# Side-chain edits in a minibinder against a Bacillota flavodoxin-like protein

## The starting design

The target is a flavodoxin-like domain-containing protein from Bacillota, and the binder is a helical miniprotein of 73 residues. All structures and outcomes here are model predictions, which experiments might not reproduce.

Target sequence: MKKVVVIYGSKYGTTEKYAKWISEELNCDLFSYKSIKKDNLLNYDTIIYGGGLYAGGVKGISILKNNFEKIKAKDIVIFTCGISDPKDMNNVNQINANINRIFDLQKNKITIFNLRGGIDYSKLTFLHKTMMKMLKKKVENIEEENLTNENREFLDTYGKKVYFMDKTEIRDIADFVKKKMNL

Starting binder sequence: SVEDEIERAVGDAFDKLMALDGNEDKRDIVDDFVDQIRRVLKRNKDMEDPEDRIEYTLELLDFIIIFLQRRRQ

Predicted starting complex, target first:
């Protein structure tokens, strides 16, 4: 029987929720990237890694990067989770370009899914509110004729609880993995 | 005040990120900002775990950077 693991790089966030849903659908092992031992990666045939987006990369991706020569022949699935809309190909291209700099996607078999999380302004600290307020000021200065749909969505949802998560998105990931396992 | 320090650090980081041209490396700007914020958070003894706040700051920066860079012509 082929073994599957889900590893995630965000504690208490939307990435962790997606990772839990995937592990439940596949009935497989689930670890935070901080809790899995590097040698234990070798025990799995399929590695599913989920990381939150942040400036310059994917949270916790170093566990894959640092062990890549030992695991590159395995089935590797990466999913990202961020606030940006992954139906916009410009967003997807930027995200996947960052991953390509790490893993050379032309030479290596890695499948990527880009997922969307959310933001709850009522839970933001003063720091995070200040960051989003500054962004709002910049967007408000954009001429109406130049506003994108994402700009409009940002302004329309500012200050609210925004939940873009979609549990059905993990079915695509689970189905992909089941096909690789001939299930 | 702590709020004034935060507002200044955020404003400075935004100004630097907006001034970047194309493929310039933003890592130094992000690292400097995070270091400033970490120092401010550590001086506030009533704060929750500052590393959890730094983690979420990085998630928001990713959104902001993508959002701001889309404005290129």
């Amino acid at each position: 029987m082929k073994k599957v693991v889900v590893i995630y790089g965000s504690k208490y966030g939307t990435t962790e929720k997606y990772a839990k849903w995937i592990s439940e659908e596949l009935n497989c092992d689930l670890f935070s990237y901080k809790s899995i031992k590097k040698d234990n990666l070798l025990n799995y045939d399929t590695i599913i890694y989920g990381g939150g987006l942040y400036a310059g990369g994917v949270k916790g991706i170093s566990i894959l990067k640092n062990n890549f020569e030992k695991i590159k022949a395995k089935d590797i699935v990466i999913f990202t989770c961020g606030i940006s809309d992954p139906k916009d190909m410009n967003n997807v291209n930027q995200i996947n370009a960052n991953i390509n700099r790490i893993f050379d996607l032309q030479k290596n078999k890695i499948t990527i899914f880009n997922l969307r999380g959310g933001i709850d302004y009522s839970k933001l600290t003063f720091l995070h509110k200040t960051m989003m307020k500054m962004l709002k000021k910049k967007v408000e200065n954009i001429e109406e004729e130049n506003l994108t749909n994402e700009n409009r969505e940002f302004l329309d949802t500012y200050g609210k609880k925004v939940y873009f998560m979609d549990k059905t998105e993990i079915r695509d990931i689970a189905d992909f993995v089941k096909k690789k396992m001939n299930l | 005040s702590v709020e004034d320090e935060i507002e200044r650090a955020v404003g400075d980081a935004f100004d630097k990120l907006m001034a970047l041209d194309g493929n310039e490396d933003k890592r130094d700007i992000v690292d400097d900002f995070v270091d400033q914020i970490r120092r401010v958070l550590k001086r506030n003894k009533d704060m929750e775990d500052p590393e959890d706040r730094i983690e979420y700051t990085l998630e928001l920066l990713d959104f902001i950077i993508i959002f701001l860079q889309r404005r290129r012509q």

The binder's three helices meet a largely hydrophobic target helix that displays Phe126, Leu127, His128, Met131, Met132, Met134 and Leu135. Helix 1 lies along it, while helix 2 contributes Phe33 and Ile37. Helix 3 reaches further, from target Tyr54 and Lys59 at one end to Glu150, Asn151 and Phe154 at the other. Each trial is made from the current lead and compared with it.

## The far end of helix 3 and other contact sites

Trial 1, F67Q, is predicted to improve binding. Binder Phe67, late in helix 3, lies against target Leu135, Val139, Glu150, Asn151 and Phe154. Glutamine gives up Val139 but keeps the rest, hydrogen-bonding to Asn151 and the Glu150 backbone. An amide probably suits this partly polar site because it satisfies groups that a phenyl ring can only cover. The edit is carried forward.

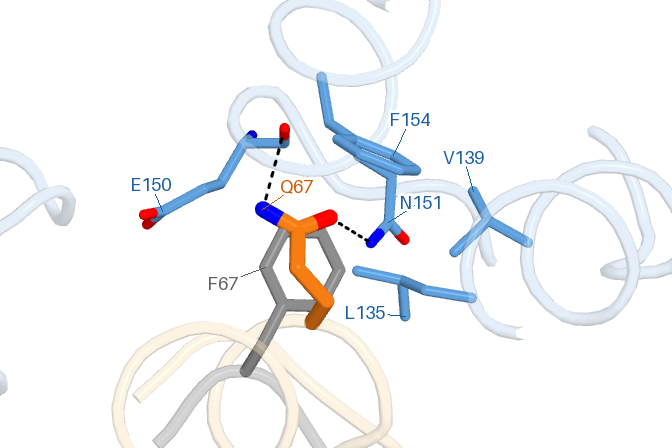
F67Q among target Leu135, Val139, Glu150, Asn151 and Phe154, with the old side chain gray, the new one orange and target residues blue. Here and below, any dashes link polar atoms that lie close in one sampled model; the text follows the consensus of the predictions, so the two can differ.

With F14V/L58K in trial 2, predicted binding is much weaker. Phe14 in binder helix 1 spans target Met131, Met134, Leu135 and Lys138, and Leu58 in helix 3 rests on target Tyr54. The binder adopts a different pose, where Val14 has no stable partner and Lys58 only grazes target Ser62. Either edit could be responsible.

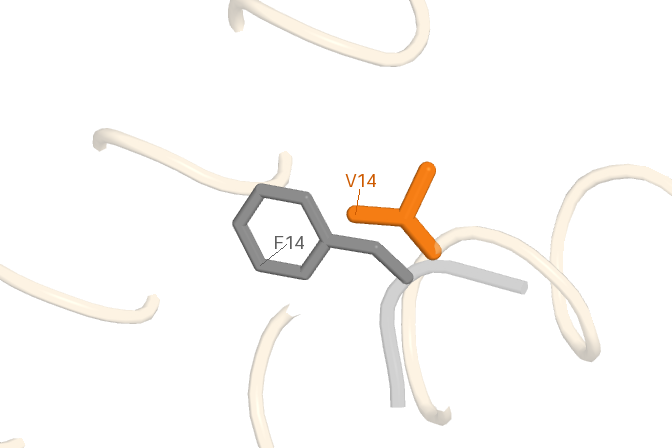
F14V, with the old binder overlaid on the new pose and no target residue close enough to draw.

In trial 3, F33Y/Q67K is predicted to impair binding severely. Binder Phe33 normally touches target Met131, and Gln67 supplies the hydrogen bonds around target Asn151. The variant cannot be placed reliably, so its contacts are unknown. A hydroxyl beside methionine and the loss of the amide are both plausible costs.

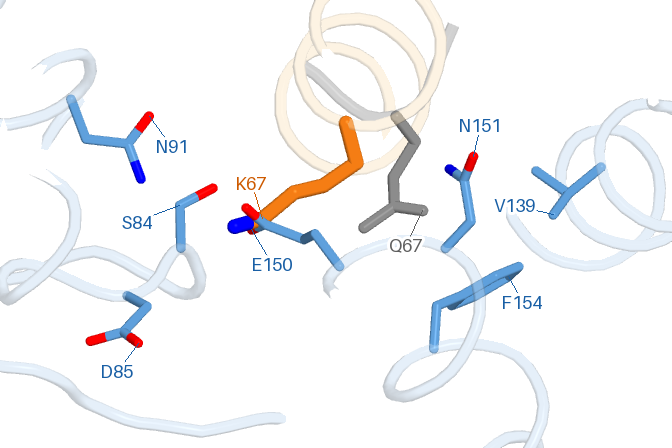
Q67K, overlaid on the earlier pose, with target Ser84, Asp85, Asn91, Val139, Glu150, Asn151 and Phe154.

Trial 4, I66Y, leaves predicted binding about the same. Ile66 in binder helix 3 only brushes target Ser84, Asn91 and Glu150. Tyrosine contacts them more fully and hydrogen-bonds to Asp88 and Glu150, perhaps to little effect because these polar groups are equally well served by water. The lead keeps Ile66.

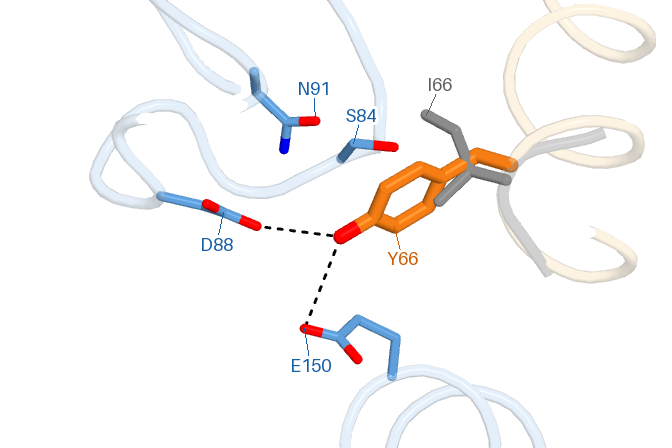
I66Y beside target Ser84, Asp88, Asn91 and Glu150.

## The hydrophobic centre

The L60I variant of trial 5 is predicted to bind far more weakly. Leu60, midway along binder helix 3, fits against target His128 and Met132. Isoleucine makes no lasting target contact, and the pose changes. Since the two residues are isomers, shape is the likely cause: branching next to the backbone may not fit here.

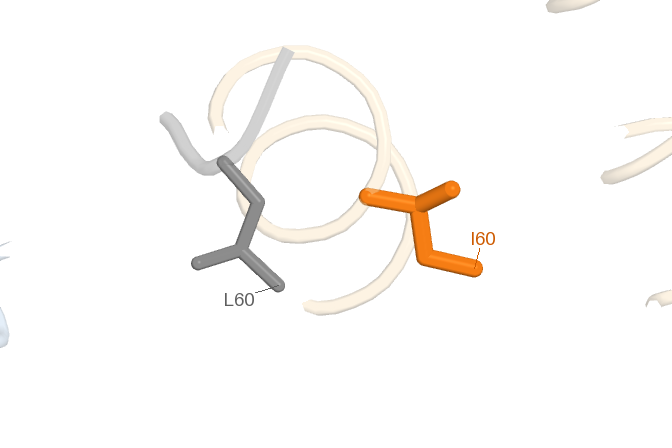
L60I, with the old binder superimposed on the new pose and no target residue near enough to show.

Y56L, in trial 6, is predicted to weaken binding sharply. Binder Tyr56, a turn earlier in helix 3, lies against target Leu124 and His128. With leucine no dependable pose emerges, which suggests that a smaller aliphatic group cannot replace the ring's broad surface.

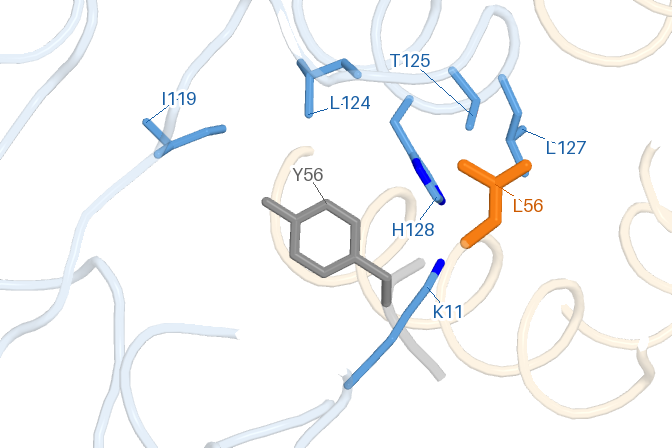
Y56L, placed on the earlier pose, with target Lys11, Ile119, Leu124, Thr125, Leu127 and His128.

Trial 7 introduces F14W, and predicted binding is far weaker. Tryptophan keeps target Leu135 and Lys138, but trades Met131 and Met134 for Val139 and Ile142. Binder Glu7, Val10 and Ile64 also lose contacts along that target helix. The larger ring apparently cannot sit where phenylalanine does and disturbs the neighbouring fit.

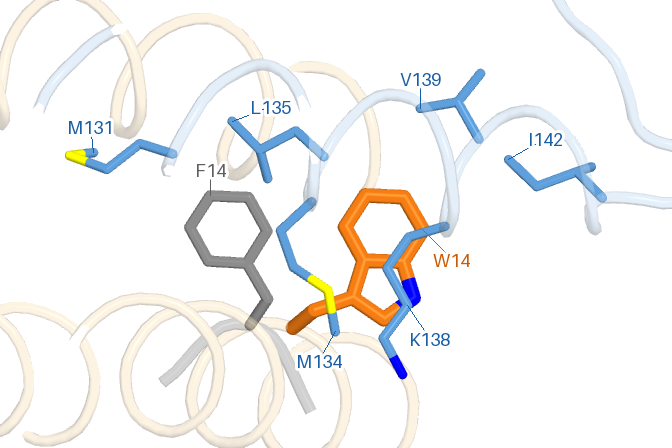
F14W with target Met131, Met134, Leu135, Lys138, Val139 and Ile142.

For I64A in trial 8, predicted binding is essentially unchanged. Ile64 in binder helix 3 touches target Met131, Met132 and Leu135, whereas alanine reaches only Leu135. A few other contacts lapse, but binder Leu60 now meets Met131 and may compensate. The edit is not kept.

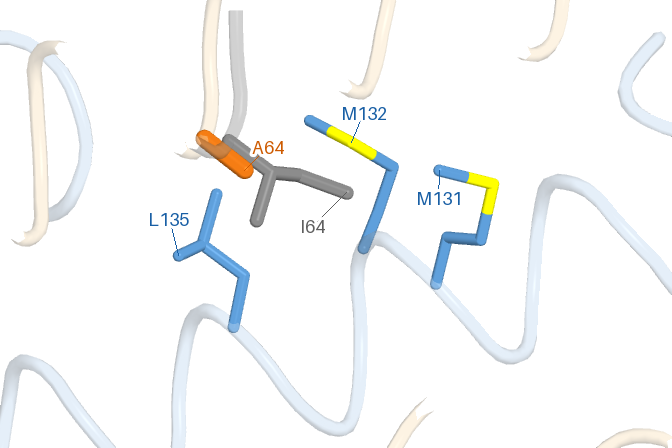
I64A facing target Met131, Met132 and Leu135.

Trial 9, F63Y, is predicted to strengthen binding. Phe63 in binder helix 3 sits among target Ile83, Met132, Leu135 and Phe154. Tyrosine exchanges Leu135 for Ser84, and binder Gln67 gains a hydrogen bond to the target Asn151 backbone. The ring probably preserves the hydrophobic fit while offering a polar tip to the serine, although no hydrogen bond from that hydroxyl is seen. Tyr63 joins Gln67 in the current lead.

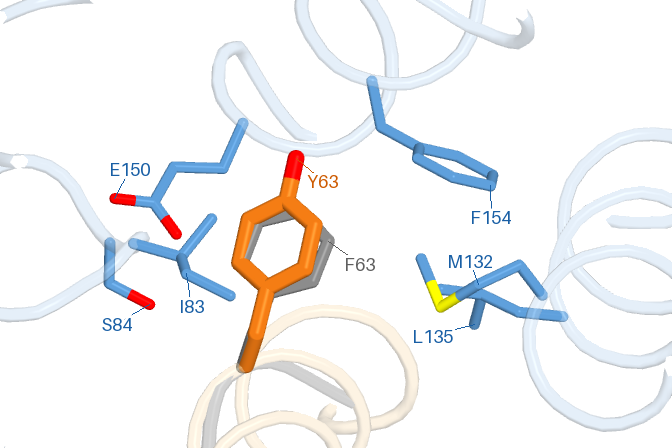
F63Y among target Ile83, Ser84, Met132, Leu135, Glu150 and Phe154.

## Helix 1 and the C-terminal loop

V10I, in trial 10, makes little difference to predicted binding. Both valine and isoleucine at this helix 1 position touch target Thr130, Met131 and Met134. Binder Ile6 loses some contact and Glu7 moves from target Phe126 to Met134, so the extra carbon seems to be absorbed by small adjustments. Val10 stays.

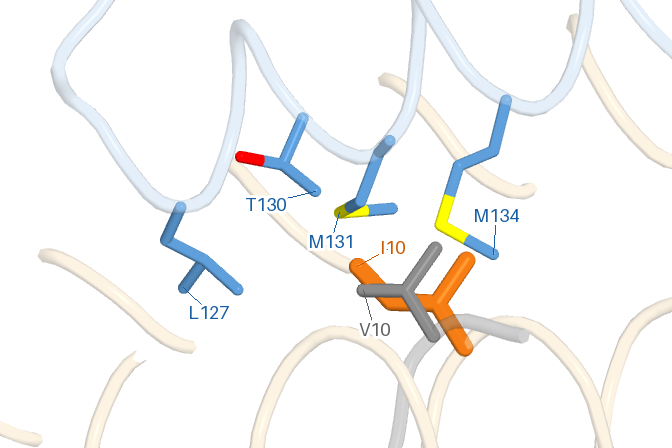
V10I with target Leu127, Thr130, Met131 and Met134.

Trial 11, V10Y, is predicted to impair binding greatly. Tyrosine meets target Leu127 and Met134 but loses Thr130 and Met131. A backbone hydrogen bond between binder Leu58 and target Ala55 also disappears, and binder Arg27 approaches the like-charged target Arg101. Despite new hydrogen bonds from binder Asp62, the site appears too tight for so large a side chain.

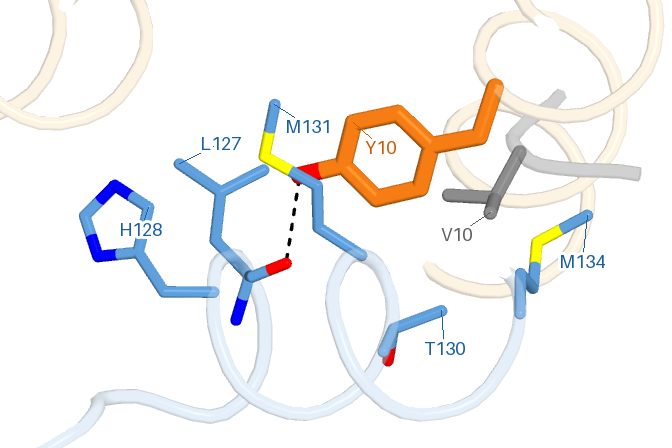
V10Y with target Leu127, His128, Thr130, Met131 and Met134.

With G11Y in trial 12, predicted binding stays much as it was. Binder Gly11 hardly reaches target Met134, while tyrosine rests against it. This neighbouring position probably lies at the rim, where a ring has room but adds little. The lead is unchanged.

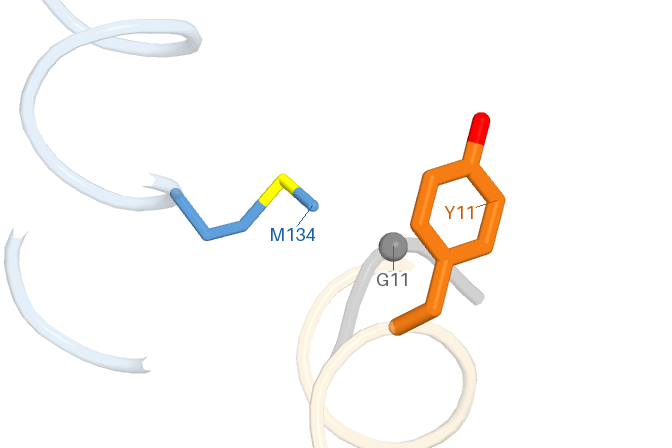
G11Y beside target Met134.

Trial 13, R72K, has no appreciable effect on predicted binding. Neither side chain holds a target contact from the binder's C-terminal loop, and the charge is conserved, so a neutral result is unsurprising. Arg72 is retained.

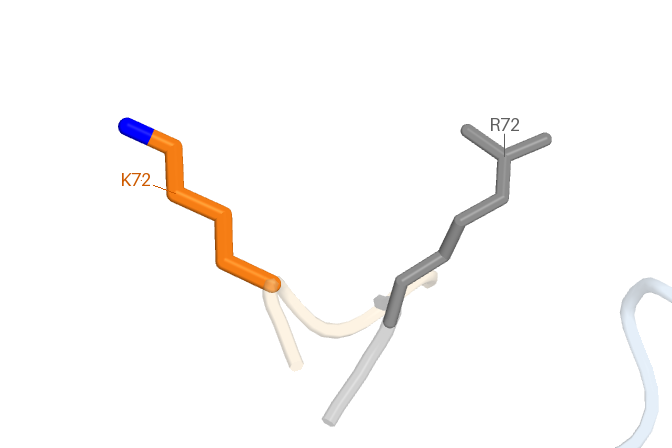
R72K, with the old binder overlaid on the new pose and no target residue within drawing range.

## The Tyr12 and Tyr54 side, and helix 2

In trial 14, Y56K/I64P is predicted to weaken binding considerably. Binder Tyr56 now touches target Tyr12, Leu124 and His128, of which lysine keeps only His128. Pro64 keeps Leu135 but loses Met131 and Met132, and the pose shifts. Both the missing ring and a helix distorted by proline could contribute, and their effects cannot be separated.

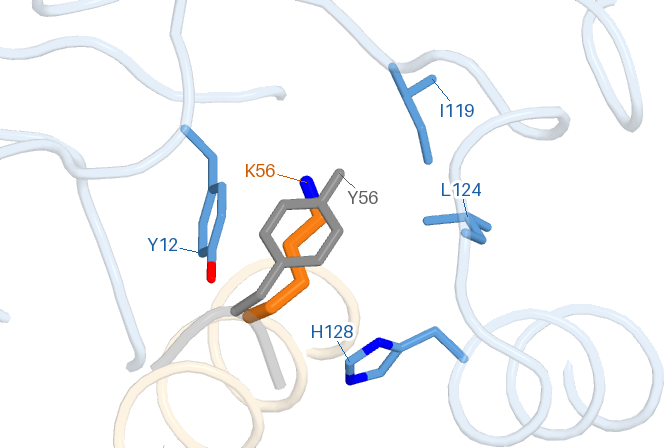
Y56K with target Tyr12, Ile119, Leu124 and His128.

The D52R/D62N variant of trial 15 is predicted to bind more tightly. Asp52, early in binder helix 3, forms a salt bridge with target Lys11, whereas arginine lies against Tyr12. Binder Asn62 touches target Leu53 and Tyr54, just as aspartate does. Arginine can pair well with an aromatic ring, and a neutral amide may be easier to bury than a carboxylate, but neither edit is tested alone. Both pass into the current lead.

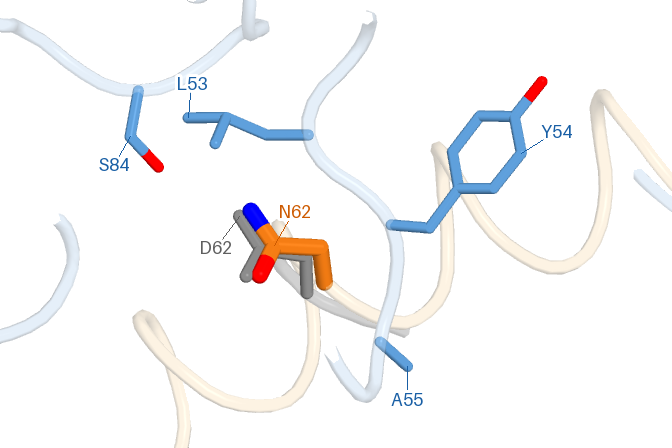
D62N with target Leu53, Tyr54, Ala55 and Ser84.

Trial 16 makes I37L, and predicted binding is markedly weaker. Ile37 in binder helix 2 touches target Leu127, a contact leucine fails to hold. Binder Ile6 and Glu7 also lose target Phe126, while new contacts appear at target Arg101. Isoleucine's shape may help seat the adjacent helices, though the contacts do not fully explain so large an effect.

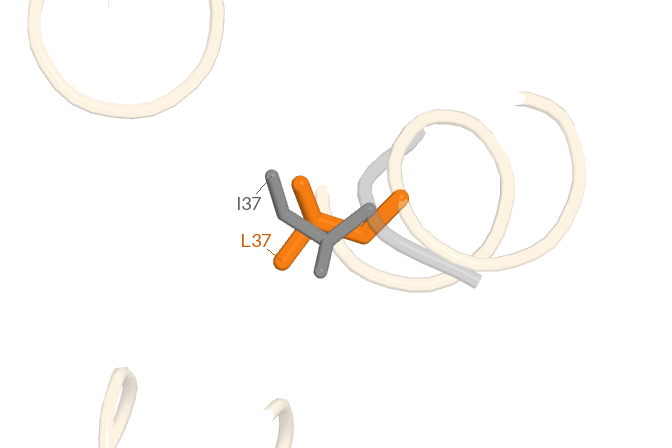
I37L, with the old binder superimposed on the new pose and no target residue close enough to appear.

L58E, in trial 17, is predicted to impair binding substantially. Binder Leu58 rests on target Tyr54 and makes a backbone hydrogen bond with Ala55. Glutamate holds neither, the pose shifts, and binder Phe14 and Leu61 lose target Met131. The position seems to need a nonpolar side chain, which also fits the result with lysine in trial 2.

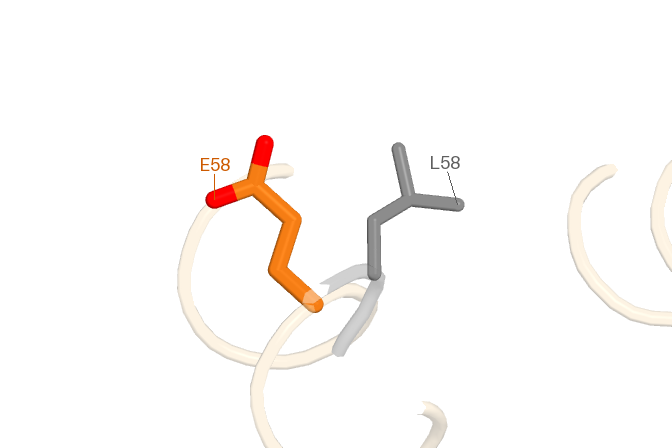
L58E, with the old binder overlaid on the new pose and no target residue near enough to draw.

## The resulting design

The best design is that of trial 15, carrying D52R/D62N/F63Y/F67Q, all in helix 3. It is predicted to bind far more tightly than the starting design, and its interface is modelled with confidence.

Final binder sequence: SVEDEIERAVGDAFDKLMALDGNEDKRDIVDDFVDQIRRVLKRNKDMEDPERRIEYTLELLNYIIIQLQRRRQ

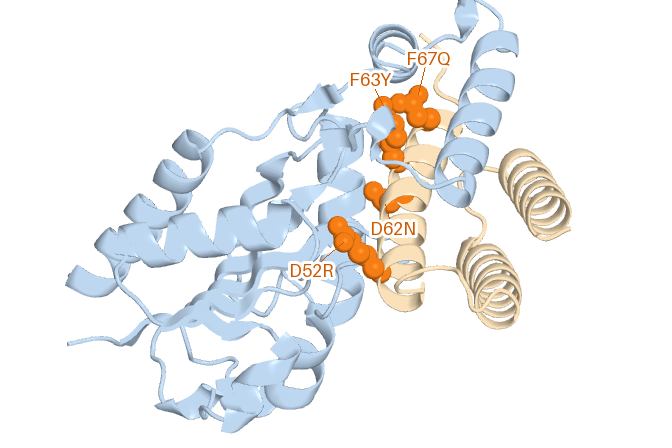
The final complex, with the target pale blue, the binder pale orange and side chains that differ from the start as orange spheres.

## What this target wants from a binder

The predictions favor closely shaped hydrophobic side chains along the target surface from Leu124 to Leu135: binder Phe14, Ile37, Tyr56 and Leu60, with valine or isoleucine at position 10. Binder Leu58 provides a further nonpolar contact at target Tyr54.

Where the surface turns partly polar, they favor binder Tyr63 near target Ser84 and Gln67 at target Glu150 and Asn151. Binder Arg52 and Asn62 are favored as a pair. Binder positions 11, 64, 66 and 72 tolerate the single edits tried, with no predicted gain.

The edits to avoid are larger rings at binder positions 10 and 14, loss of the ring at 56, charge at 58, and swaps between leucine and isoleucine at 37 and 60. Proline within helix 3 is also suspect, though it appears only alongside another edit.